The site on this DUF2922 domain-containing protein from Methylobacterium posed a mixed chemical problem. A helical stretch presented alanine, leucine, proline and valine among polar and charged residues, with strands and loops alongside. A nanobody had to cover the nonpolar surface while leaving nearby polar groups with water or a hydrogen-bonding partner.

Target sequence: MAYKITFRRGKRESFTKLWPCDLEAATAYALAQLPVQQRENGATSVSVVCERTGEVVFNSAEQPEAATV

Starting nanobody sequence: QVQLVESGGGLVQPGGSLRLSCAASGFSFGGYNGVASGWFRQAPGQGLEAVAAILGSGGLTYYADSVKGRFTISRDNSKNTLYLQMNSLRAEDTAVYYCAAVLRGRRNPRRVDVYWGQGTLVTVSS

Structure prediction before any mutation:
């Protein structure tokens, strides 16, 4: 199961990486790389998508407060 | 304003250990606006590398393959401080180490802002 990690500057895709397995590892990499991608490419957000299903499994642009509690 | 201050760098022999600290002010590592925080390094003439990070509420961590099993990231929310314990140090670990925090933008929370410390030098040499 591969995951597509996409970094964006606003709405524009700036860098995309395929992660071959392990959703938790893909999400950890995606978040840990934000500072590098911001410095190098101006990234402001990152998403992780299951490539097989198209499901968005993580998106930094979506508010955790909207998920509440 | 947001500030990150690293400390704990220095000269150490191969096989040695160091503990880096990153004291934060102007935000809380455990606060709702925190997306991630971590340690990054840059050796002379090299690109920036993510070393280790704690994500969200602290349930998920990241380690670069080159440091797995040797380095441990931790966070003490009561002291608002991030740590990197570095064991079994090697010459290739020589770099300036930076603390960084990823916060949601106050004005646009769909974007993140990244804040950096000024760095602390770690030299691993005989």
């Amino acid at each position: 199961m591969a995951y597509k990690i996409t970094f964006r500057r606003g709405k524009r895709e700036s860098f995309t990486k395929l992660w071959p397995c392990d959703l938790e590892a893909a999400t950890a990499y995606a978040l840990a790389q934000l500072p590098v991608q911001q410095r190098e490419n101006g990234a402001t957000s990152v998403s992780v998508v299951c490539e097989r299903t198209g499901e968005v499994v993580f998106n930094s642009a979506e508010q955790p407060e909207a998920a509440t509690v | 304003q947001v500030q990150l201050v690293e400390s704990g760098g220095g000269l150490v022999q191969p096989g040695g250990s160091l503990r880096l600290s990153c004291a934060a002010s102007g935000f809380s590592f455990g606060g709702y606006n925190g997306v991630a925080s971590g340690w990054f390094r840059q050796a002379p003439g090299q690109g920036l590398e993510a070393v280790a990070a704690i994500l969200g509420s602290g349930g998920l961590t990241y380690y670069a393959d080159s440091v797995k099993g040797r380095f441990t990231i931790s966070r003490d929310n009561s002291k608002n401080t991030l740590y990197l314990q570095m064991n079994s140090l090697r010459a290739e670990d020589t770099a300036v180490y930076y603390c960084a925090a990823v916060l949601r933008g106050r004005r646009n929370p769909r974007r993140v802002d990244v804040y950096w410390g000024q760095g602390t030098l770690v030299t691993v040499s005989s």

All structures and outcomes were computed, and none was tested in the laboratory. Residues are numbered sequentially along each chain rather than by an antibody scheme, and every swap was in the binder.

The mutant G34L+V102A+V112Y made the modelled interaction stronger and became the running best. In CDR3, V112 had rested against target L34 and T44, forming a backbone-to-backbone hydrogen bond with T44. Y112 kept these contacts, extended to target Q38, A43 and S45, and hydrogen-bonded through its side chain to the backbone of target L34 and through its own backbone to Q38. Binder position 102 exchanged target P35 for target L34, while binder position 34, in CDR1, made no steady contact before or after. Elsewhere, binder V35 and A36 reached target L34 and L31, respectively, the backbone of binder V114 bonded to target Q38, and binder L48 lost target R39. The tyrosine was a plausible contributor, but this mutant did not separate the swaps.

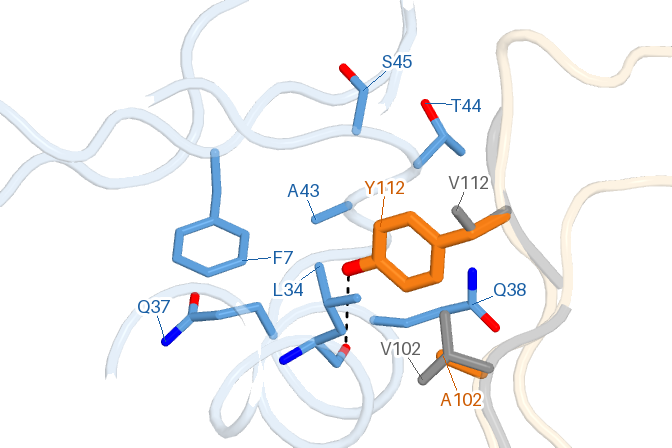
V112Y and V102A near target L34, Q38, T44 and S45, with old side chains in gray, new ones in orange and target residues in blue. These views use one predicted model apiece and draw its polar contacts as dashes; a bond that most other predictions lack is treated as absent in the text.

L60I made the modelled interaction much weaker and was dropped. In CDR2, L60 had lain against target E24, T27 and A28, whereas the mutant could not be placed reliably on the target. The two side chains have the same size and similar hydrophobicity, so branching closer to the backbone may have spoiled the fit.

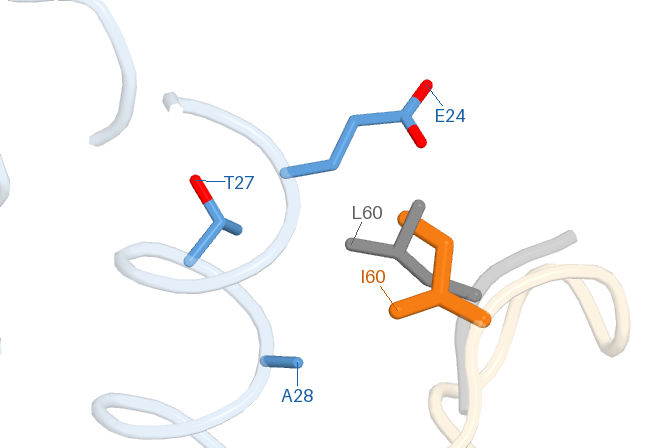
L60I beside target E24, T27 and A28.

With Y112L, the modelled interaction became far weaker than in the running best. The tyrosine had spanned target L34, Q38 and A43 through S45, and no dependable binding arrangement emerged with leucine. Leucine is hydrophobic but lacks the flat ring and hydroxyl, suggesting that nonpolar character alone was insufficient here.

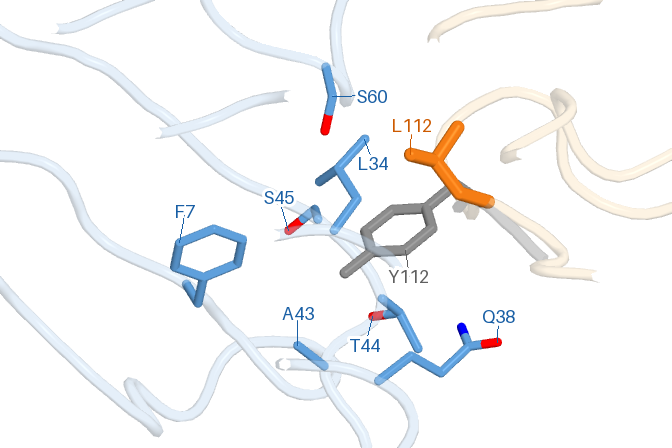
Y112L laid onto the earlier design's pose, with target L34, Q38, A43, T44 and S45.

Y112A also weakened the modelled interaction greatly, and the tyrosine stayed. The mutant's position on the target was uncertain. A methyl group probably could not fill the space that the ring had occupied between the target helix at L34 and the strand at T44.

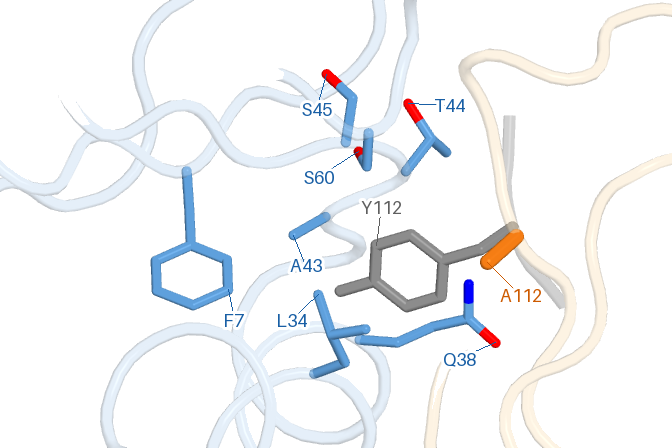
Y112A superimposed on the earlier design's pose, near target L34, Q38 and T44.

A much weaker modelled interaction followed R104M, which was discarded. This CDR3 arginine had hydrogen-bonded to the backbone of target S60 and leaned on Q63 and P64 in the same loop. Methionine retains a long, flexible chain but cannot donate that bond, a possible explanation that the poorly defined mutant complex could not confirm.

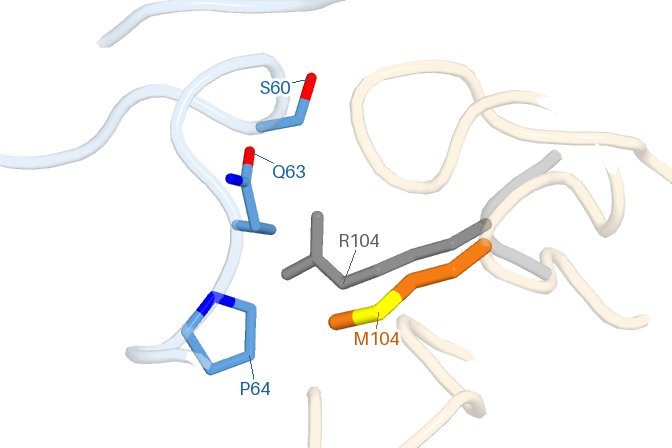
R104M laid onto the earlier design's pose, beside target S60, Q63 and P64.

The CDR1 swap A36W left the modelled interaction far weaker and was not retained. The alanine methyl had sat against target L31, and with tryptophan the binder had no reliable placement. The bulky indole was probably too large for such a close approach to the helix.

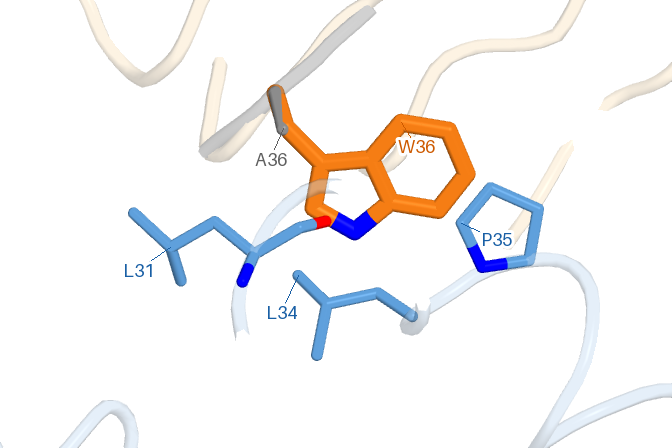
A36W overlaid on the earlier design's pose, with target L31, L34 and P35.

Y112I sharply weakened the modelled interaction, leaving the running best unchanged. No trustworthy arrangement replaced the tyrosine's contacts around target L34, Q38 and T44. As with leucine, a branched aliphatic chain appeared to be a poor substitute for the ring's reach and the hydroxyl's hydrogen bond.

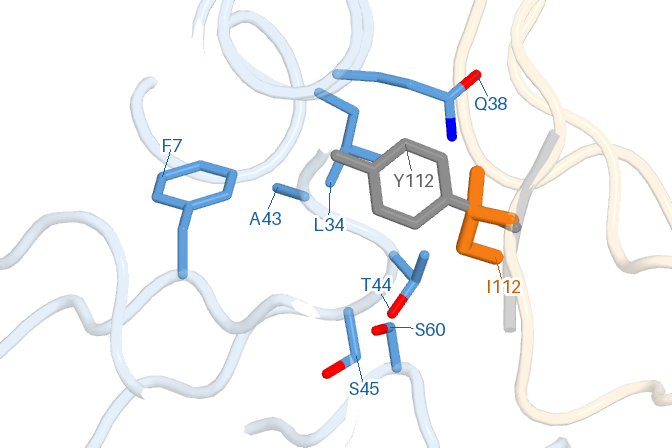
Y112I laid onto the earlier design's pose, among target L34, Q38, T44 and S45.

V35I strengthened the modelled interaction and was carried into the running best. Both valine and isoleucine at this CDR1 position touched target L34, so no new partner accounted for the gain. The extra carbon may have made an existing hydrophobic contact more snug while preserving the branch near the backbone.

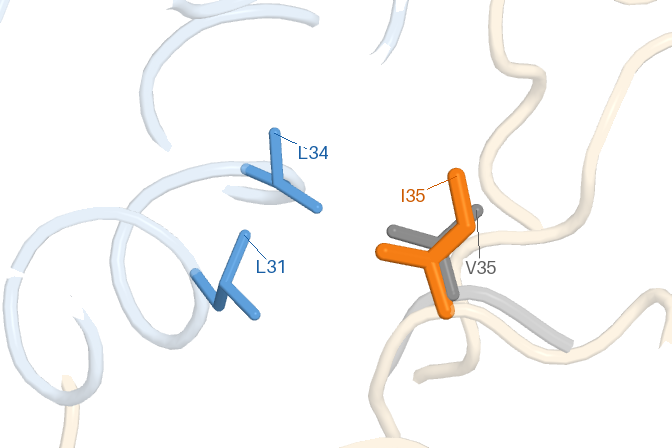
V35I beside target L31 and L34.

For Y32R+N33R+Y112F, the modelled interaction got weaker, and none of the swaps was kept. In CDR1, Y32 had contacted target A67, whereas R32 only grazed target T68, and binder position 33 had no steady partner in either form. F112 preserved the tyrosine's packing and the hydrogen bonds made by its backbone, but lost the side-chain bond to target L34. This suggested that a six-membered ring could maintain the arrangement. The cost could have come from the missing hydroxyl, the arginines or both.

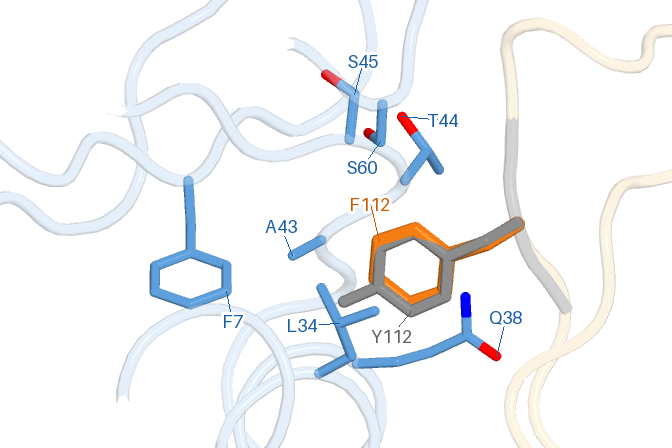
Y112F with target L34, Q38, A43, T44 and S45.

L55A gave a stronger modelled interaction and joined the running best. This CDR2 leucine had pressed against target A28 and L31, while alanine only brushed L31. At the same time, binder L60 picked up target T27, a contact also seen in an earlier model. Removing bulk may have let the neighbouring part of CDR2 settle better against the helix.

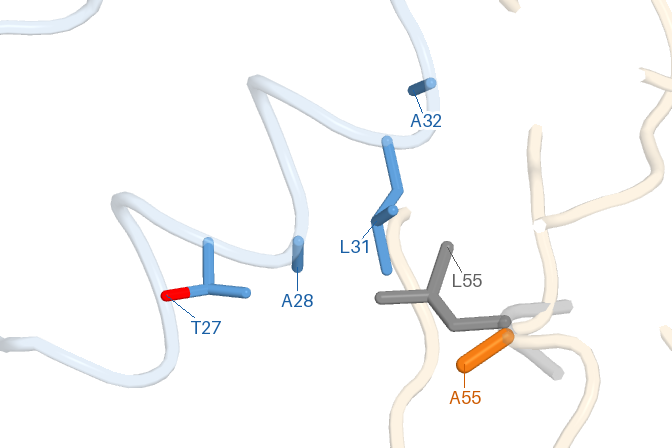
L55A near target T27, A28, L31 and A32.

After R110H, the modelled interaction was about the same, and the running best kept its arginine. Both side chains at this CDR3 position lay against target A61, and histidine added a hydrogen bond to that residue's backbone. The bond brought no evident benefit, perhaps because it merely replaced bonds to water.

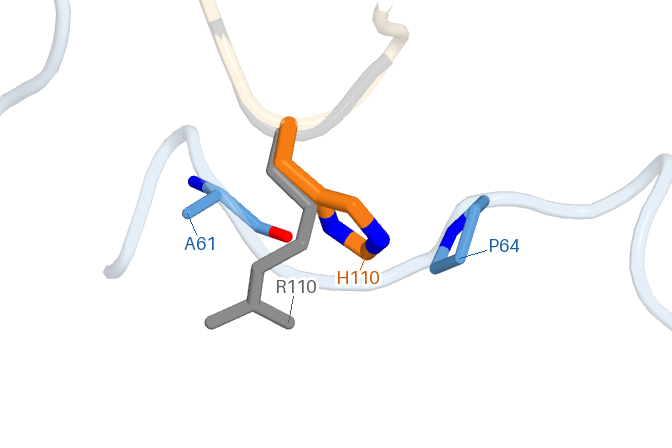
R110H beside target A61 and P64.

L60Y+Y62W+D113Q weakened the modelled interaction and was set aside. The larger CDR2 side chains kept the same partners: target E24, T27 and A28 for position 60, and target A28, Y29 and A32 for position 62. In CDR3, Q113 hydrogen-bonded to target Q38, which D113 had scarcely reached, and binder L48 regained target R39. These contacts did not explain the loss, and no single swap could be blamed.

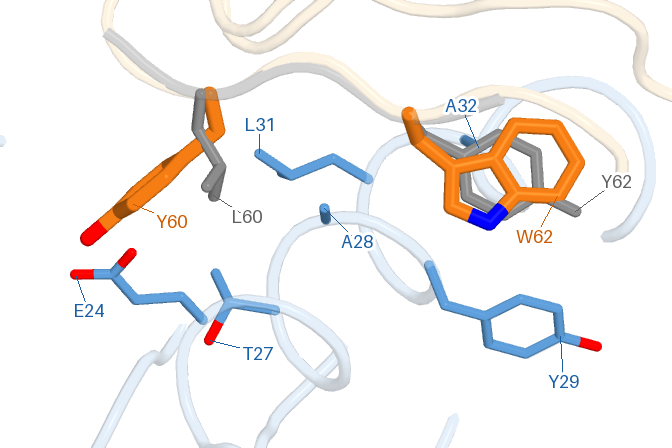
L60Y and Y62W along target E24, T27, A28, Y29 and A32.

With Y112H, the modelled interaction was much weaker, so the running best stood. The contacts from target L34 across to S45 gave way to an unresolved binding arrangement. Histidine is aromatic, but its ring is smaller and more polar than those of tyrosine and phenylalanine, and it probably covered this surface less well.

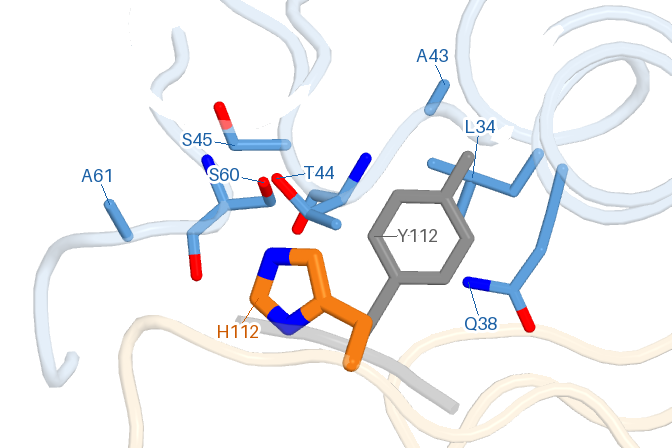
Y112H superimposed on the earlier design's pose, with target L34, Q38, T44 and S45.

V114D produced a far weaker modelled interaction and was rejected. Aspartate still contacted target P35 and Q38, as the CDR3 valine had, but the hydrogen bond from the binder backbone to Q38 disappeared. Holding a carboxylate against the nonpolar proline ring probably also carried a cost in lost hydration.

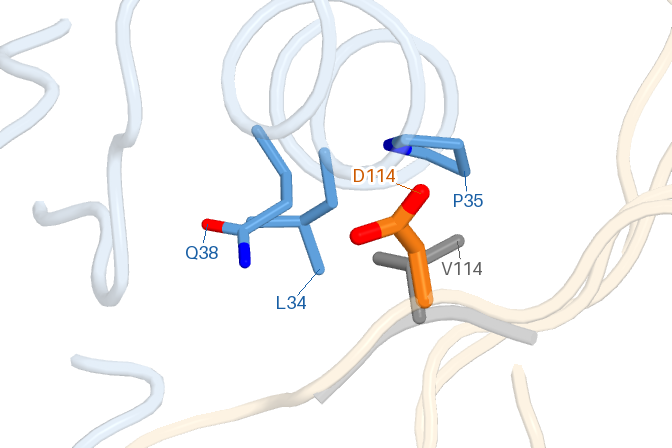
V114D near target L34, P35 and Q38.

The combination T61I+Y112V+V114D made the modelled interaction much weaker and was not carried forward. Binder T61 had only skimmed target A28, whereas Y112 and V114 had engaged the region around target L34, P35 and Q38. The mutant could not be positioned with confidence. V114D had been damaging alone, and losing the tyrosine was another likely cause, although their shares were not resolved.

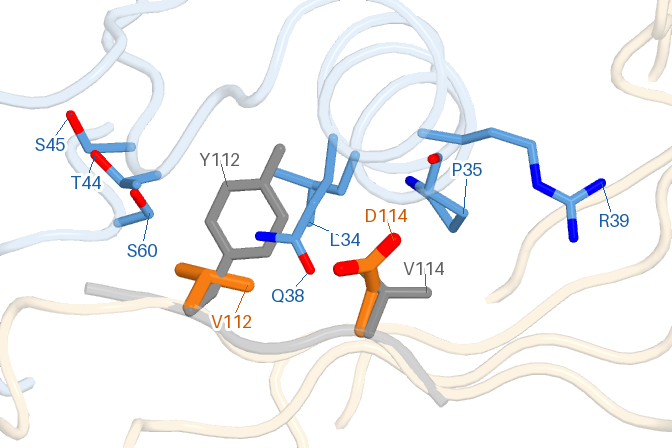
Y112V and V114D laid onto the earlier design's pose, with target L34, P35, Q38 and T44.

T61F left the modelled interaction essentially unchanged, and threonine was retained. Both residues at this CDR2 position made only glancing contact with target A28. The side chain probably pointed away from the interface, where an added ring had little to cover.

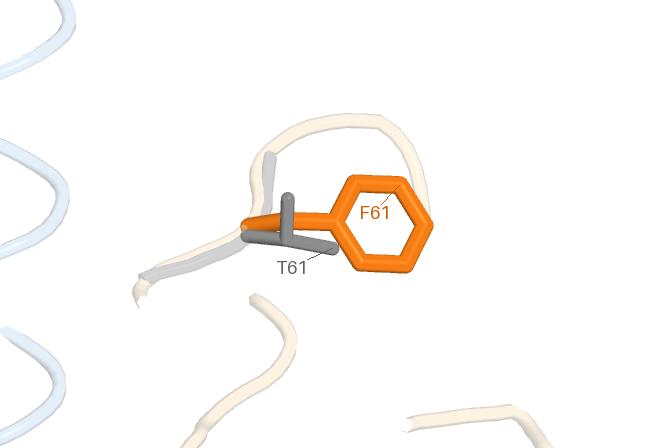
T61F, with no target residue close enough to be drawn.

The best design overall carried G34L+V35I+L55A+V102A+V112Y. Its modelled interaction was far stronger than that of the starting nanobody, and its interface was predicted with confidence.

Final nanobody sequence: QVQLVESGGGLVQPGGSLRLSCAASGFSFGGYNLIASGWFRQAPGQGLEAVAAIAGSGGLTYYADSVKGRFTISRDNSKNTLYLQMNSLRAEDTAVYYCAAALRGRRNPRRYDVYWGQGTLVTVSS

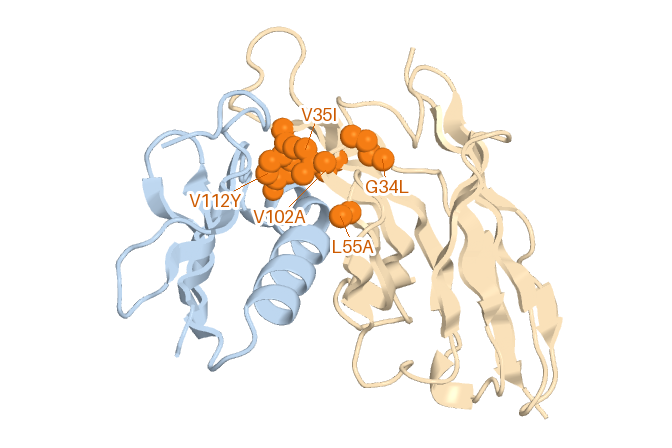
The whole final complex, with the target in pale blue, the binder in pale orange and side chains that differ from the start as orange spheres.

Taken together, the predictions favored a binder that covered the target helix with closely fitted nonpolar side chains and linked it to the adjacent strand through CDR3. Tyrosine was the preferred residue at binder position 112, where it combined broad packing with a hydrogen bond to the backbone of target L34. Nonpolar V114 suited target P35 and Q38, and arginine was favored over methionine at binder position 104, beside the target loop, although its bond to S60 was absent from the final model.

Along the helix, the predictions favored isoleucine at binder position 35, leucine at 60 and small alanines at 36 and 55. Binder Y62 and the framework residues F40, L48 and W116 covered further helical surface but were not tested individually, and binder L34 and A102 were supported only as part of a combination. The swaps to avoid, on these predictions, were aliphatic residues or histidine at 112, tryptophan at 36, isoleucine at 60, methionine at 104 and aspartate at 114. Added bulk or an extra hydrogen bond did not by itself ensure a stronger modelled interaction.